The target is a bacterial HicB-like antitoxin of toxin-antitoxin system domain-containing protein.

Target sequence: MHHFVYPACLTPEEQDGGFVVTFVDLPEAITQGEDIADALRQGADCLEEAMAGRIRRHDIIPEPSPVGSACYAIALSAQMAAKAALYVALRQVGISQVELAGRLHCDEKEVRRLLDPRHASKLSRLESALAALGHQLVVGMQVTE

Starting minibinder: DVYFEFDSPDDPGVYVDAKRHGNRYSLVLTAAPLDDAAVDRALDALRRALGPRAAALFREAARRLRQ

In silico complex, binder last:
């Protein structure tokens, strides 16, 4: 079961104030914010871009490391999490996009759009695609600090 | 915000998405496979576009990728 909540490390910057944000699971992503709230907003944006990049390059989406007391939990947006879930599920099942399109009674271009991080997709379509792969999209919420 | 992208056909394994927001920076550095010369070319392009503080952050991201 894949959760799309990743630990983010906020490191204070002494010279200019603010924080640097890094992700143990996504070493390619780094950002800065002027205070904790801004760092978390910038971290969420940076996480989204890093995940979009991995999907577009057909790379592995890492399972999140545990969020320890020294890290903050940053989640993908609901739409990106659903697209990442579809991407992971499709890789796990191992069928083609053409075959998935057949199960959904749509053309292959629509499946490509569902998987495209830059295209806005309806949540119900993402849920249907996951169901066709034998997966259920589960939505939860967590307390943030 | 000032945006920067590196996506050169001469270096297809390297992609950089970066921005400056105020006096702060965000970036995502993709390098697969990890090619030091290609990463250095992307670093030079980013330094010219966004300056030395963005380059310092890029070097940190590259260091983390190498681990």

All structures here are computed, and each effect comes from comparing modelled interfaces rather than from measurement.

What happens when the binder takes D10P and A61V?

Prediction: Computed binding goes down sharply. Binder D10, in a loop, has no steady target contact, and A61, on the second helix, only grazes target P27, E28 and I30. The new design cannot be placed reliably on the target. Proline may distort the loop, but the contacts give no explanation. The starting design remains the incumbent, the best so far.

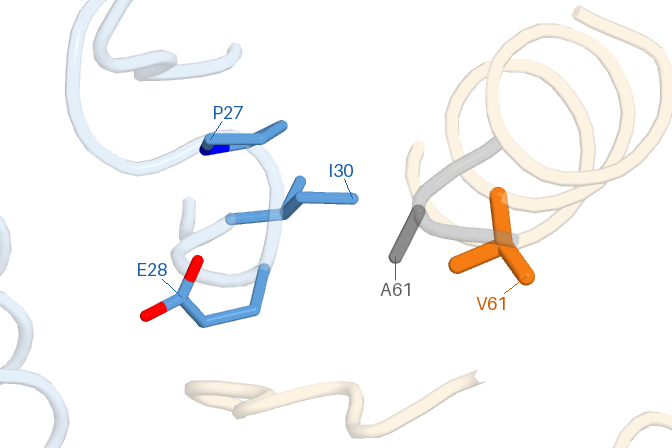
Binder change A61V, with the old side chain in gray, the new in orange, and target P27, E28 and I30 in blue. Only one of the repeated predictions is pictured each time, with dashes for its possible hydrogen bonds; some don't hold up in repeat predictions, and the text doesn't count them.

What if A61V is paired with E60L?

Prediction: This design is favored by the calculation. Binder position 60 still rests against target I30, now with a nonpolar side chain in place of a charged one, and V61 packs against target E28 and I30, which alanine hardly reached. Better hydrophobic cover of I30 is a plausible reason, though the changes share the credit. It also suggests that D10P caused the earlier loss. This design becomes the incumbent.

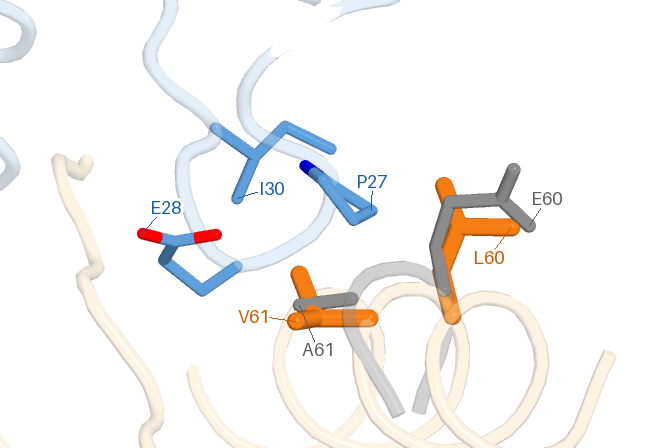
Binder changes A61V and E60L beside target P27, E28 and I30.

How do R24L and V61L fare?

Prediction: Predicted affinity is much lower. On the binder's third strand, L24 still lies against target Q32, G33 and E34, but cannot make arginine's hydrogen bond to the target G17 backbone. L61 keeps valine's partners. Binder H21 gains a hydrogen bond to the target Q32 backbone, while binder V28 loses its packing with target E28 and E49, and binder L65 with E28. The interface may have shifted. Neither change is kept.

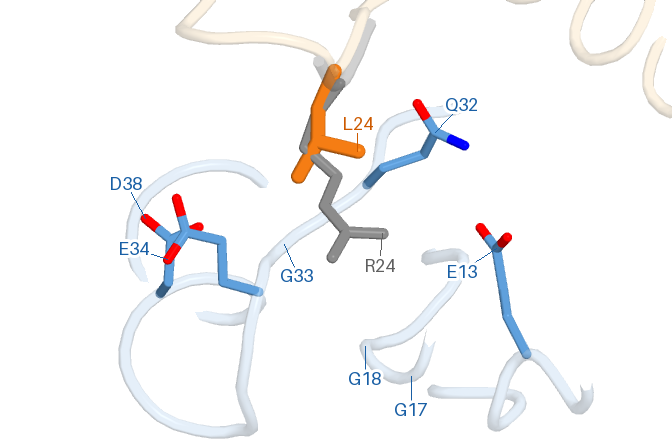
Binder change R24L near target G17, Q32, G33 and E34.

What do R24T and G51A do?

Prediction: They are predicted to weaken binding greatly, and no dependable binding mode emerges. Threonine is probably too short to reproduce binder R24's hydrogen bond to target G17. Binder G51 makes no lasting target contact, though alanine could strain its loop. The incumbent stands.

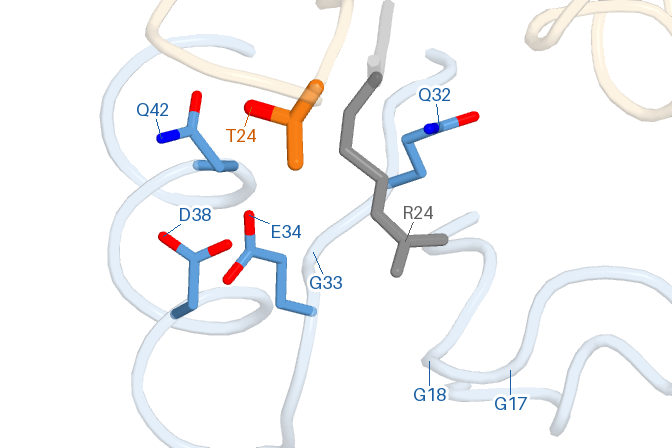
Binder change R24T near target G17, Q32, G33 and E34.

And R24T together with K19N?

Prediction: The calculation strongly disfavors the pair, leaving the binder's placement uncertain. Binder K19, on the second strand, forms a salt bridge with target D45 that neutral asparagine cannot supply. With R24 also replaced, the design gives up two long, positive side chains facing an acidic target. Both changes are dropped.

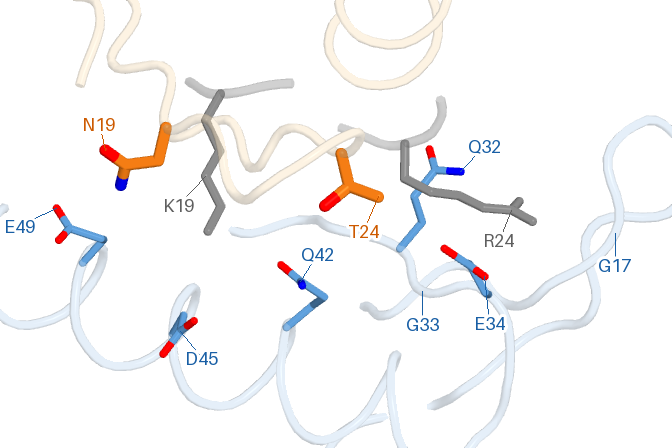
Binder changes R24T and K19N with target G17, E34, Q42 and D45.

What follows from Y15N and S26D?

Prediction: Computed binding falls steeply, with no trustworthy complex to inspect. In the incumbent, binder Y15 on the second strand hydrogen bonds to target R56, and S26 on the third both hydrogen bonds to and packs against target T31. Asparagine may lack the reach, and aspartate may sit poorly near target D45. The incumbent is unchanged.

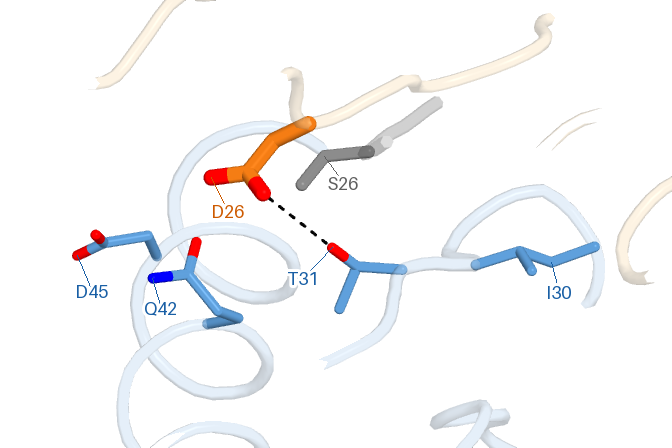
Binder change S26D near target I30, T31, Q42 and D45.

What about H21L with L27W?

Prediction: Predicted affinity drops a long way, and the model cannot settle on an arrangement. Binder H21, on the second strand, packs against and hydrogen bonds to target Q42, a bond leucine's side chain cannot make. Binder L27 pairs backbone to backbone with target I30 and packs against it, so tryptophan could crowd the point where the strands meet. The design is set aside.

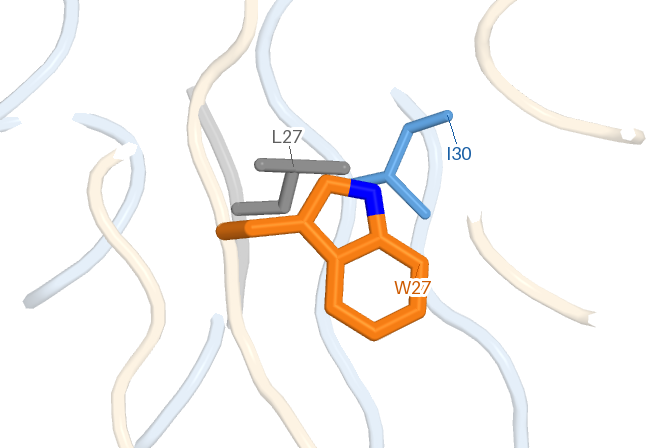
Binder change L27W beside target I30.

How does the calculation treat S26N and L65F?

Prediction: It disfavors them heavily and finds no reliable placement. Asparagine is polar but larger than binder S26, and may not fit against target T31. Phenylalanine likewise adds bulk where binder L65, late in the second helix, meets target P27 and E28. Either could be responsible, and neither is carried forward.

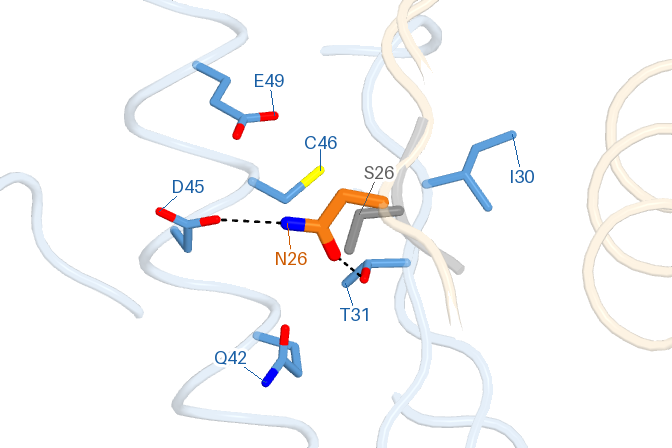
Binder change S26N near target T31, Q42, D45 and C46.

What is the effect of K19H and L29R?

Prediction: Binding is predicted to weaken markedly, with the docking left unresolved. Histidine is shorter than lysine and mostly neutral, a poor substitute in binder K19's salt bridge to target D45. Binder L29 bonds to target E28 through the backbone, so arginine could matter indirectly, perhaps by unsettling the third strand. The incumbent stays.

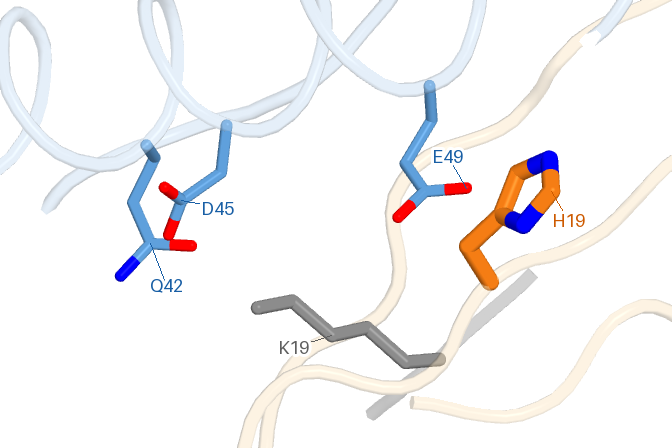
Binder change K19H facing target Q42, D45 and E49.

Where do Y15K and S26R lead?

Prediction: Computed binding goes far down, and the complex is again uncertain. Lysine puts a positive charge where binder Y15 hydrogen bonded to the positive target R56. Arginine is much larger than binder S26. Acidic, neutral and basic replacements for that serine have all appeared in losing pairs, hinting that space beside target T31 is tight. Neither change is retained.

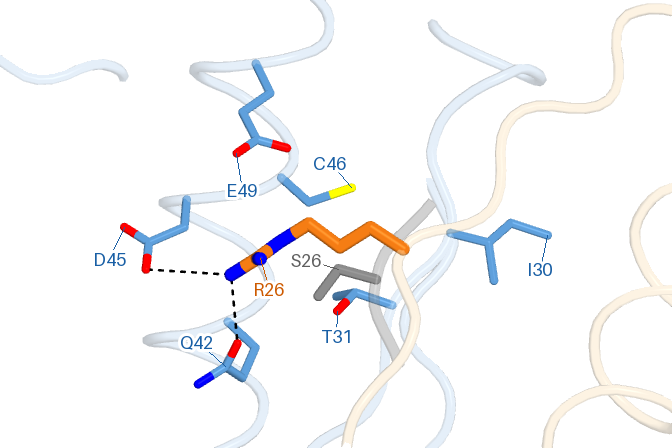
Binder change S26R near target T31, Q42, D45 and E49.

What comes of L60I and R64D on the second helix?

Prediction: Predicted affinity is far lower. Binder I60 still packs against target I30, but where binder R64 lay across target T22 and P27, the short aspartate only brushes P27. Binder H21 trades its hydrogen bond to target Q42 for one to the Q32 backbone, binder L57 gains target V20, and binder V28 loses target E28 and E49. Losing arginine's reach and charge is the likelier cause, although the pair cannot be separated. The incumbent holds.

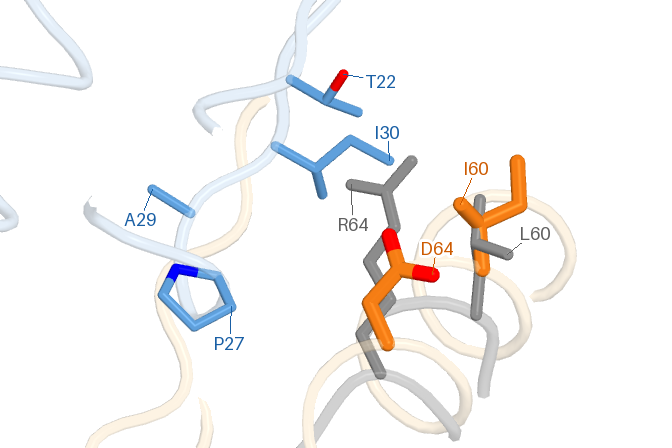
Binder changes R64D and L60I with target T22, P27 and I30.

How do D7R and Y25F compare with the incumbent?

Prediction: Computed binding goes up. Binder position 7, on the first strand, makes no steady target contact with either residue. Binder F25 keeps the backbone pairing with target Q32 but loses a backbone hydrogen bond to target T31. Elsewhere, binder Y3 gains a hydrogen bond to target D45, and binder D17 no longer sits close to the like-charged target E49. Binder H21 switches its hydrogen bond from target Q42 to the Q32 backbone, and binder V28 leaves target E28. Better electrostatics may contribute, but the local contacts do not explain the gain. This is the new incumbent.

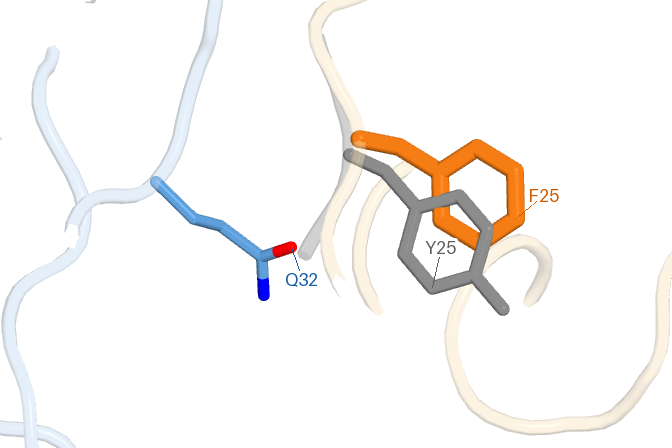
Binder change Y25F beside target Q32.

What happens with N23D and V61L?

Prediction: The design is disfavored by the calculation. Binder loop position 23 has no steady target contact before or after. Binder L61 adds target A29 to valine's partners, E28 and I30, so touching more of the target is no guarantee of improvement. Leucine may be too large, or the added negative charge unwelcome. Both changes are discarded.

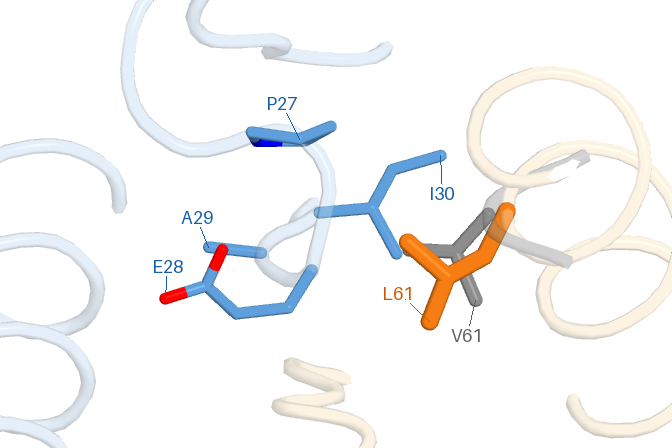
Binder change V61L with target P27, E28, A29 and I30.

Suppose the binder takes K19N and L27T?

Prediction: The pair is predicted to weaken binding severely, and no credible docking results. Binder K19 now hydrogen bonds to target Q42 as well as bridging to D45, and asparagine lacks its length and charge. Threonine offers target I30 less nonpolar surface than binder L27 does. The incumbent remains.

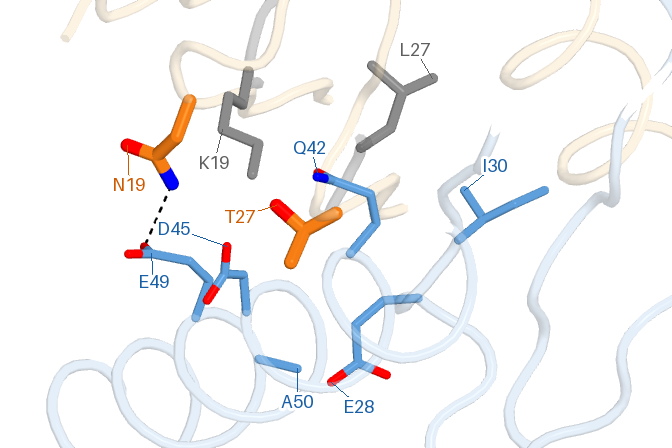
Binder changes L27T and K19N with target I30, Q42 and D45.

How do L29K and R53E turn out?

Prediction: Predicted affinity is much lower, and the binder's position is in doubt. Binder R53, on the second helix, forms a salt bridge with target D16, which glutamate would turn into repulsion. Lysine, like arginine earlier, puts a charge at binder position 29, whose backbone pairs with target E28. Neither change survives.

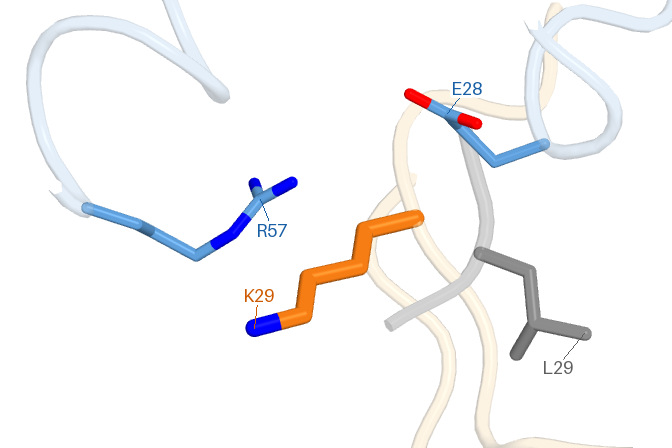
Binder change L29K near target E28 and R57.

What do F25Q and T30W bring?

Prediction: The calculation disfavors them by a wide margin and yields no convincing complex. Binder F25 bonds to target Q32 through its backbone, so its ring may serve to steady the strand. Tryptophan removes the hydroxyl of binder T30, which hydrogen bonds to target R57, and adds considerable bulk. The incumbent is kept.

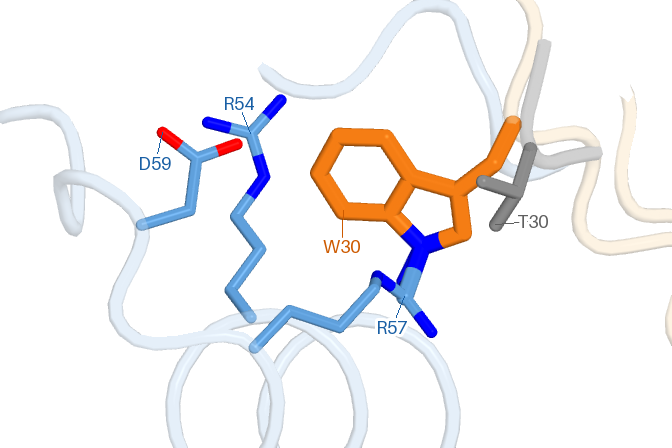
Binder change T30W near target R54, R57 and D59.

What is the result of L29F and V61A?

Prediction: Computed binding goes down substantially. Binder F29 keeps the backbone pairing with target E28 and adds packing against it, and binder R64 gains target P27. Yet binder A61 only skims target P27 and I30, giving up valine's packing on E28 and I30. That loss fits the earlier gain with valine, though phenylalanine may contribute. The incumbent stays.

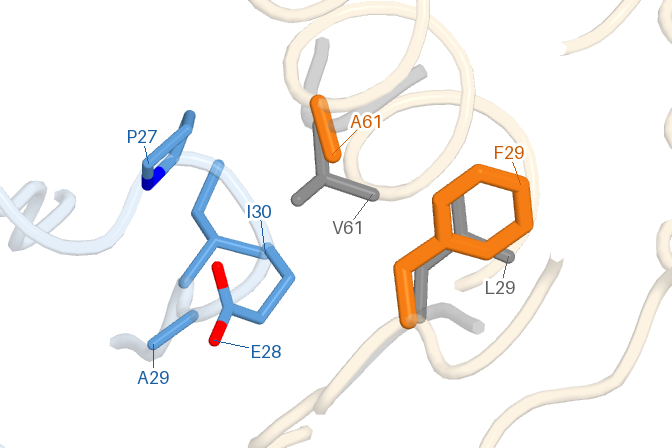
Binder changes V61A and L29F with target P27, E28, A29 and I30.

The best design overall carries D7R, Y25F, E60L and A61V. Its predicted binding is far stronger than the starting design's, and its interface is modelled with confidence.

Final sequence: DVYFEFRSPDDPGVYVDAKRHGNRFSLVLTAAPLDDAAVDRALDALRRALGPRAAALFRLVARRLRQ

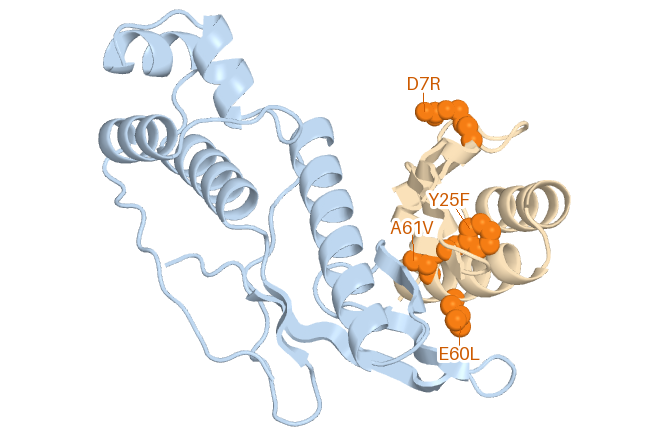
The final complex, with the target in pale blue, the binder in pale orange and side chains that differ from the start as orange spheres.

What, then, does this target want? The predictions favor a binder strand that pairs through the backbone of F25, L27 and L29 with target Q32, I30 and E28. Along it they favor small polar side chains, S26 for target T31 and T30 for target R57. Over target I30 they favor medium-sized nonpolar ones: binder L27, L57, L60 and V61, with valine apparently suiting 61 better than alanine or leucine.

Around this core they favor long, positive side chains: binder K19 for target D45, R24 for the G17 backbone, R53 for D16, and R64 against T22. Binder Y3 and H21 add hydrogen bonds, and V28 and L65 add packing.

The predictions disfavor removing those positive charges, enlarging binder positions 26, 27 or 30, and placing a charge at 29. Because every change came with a partner, these preferences are inferences from pairs.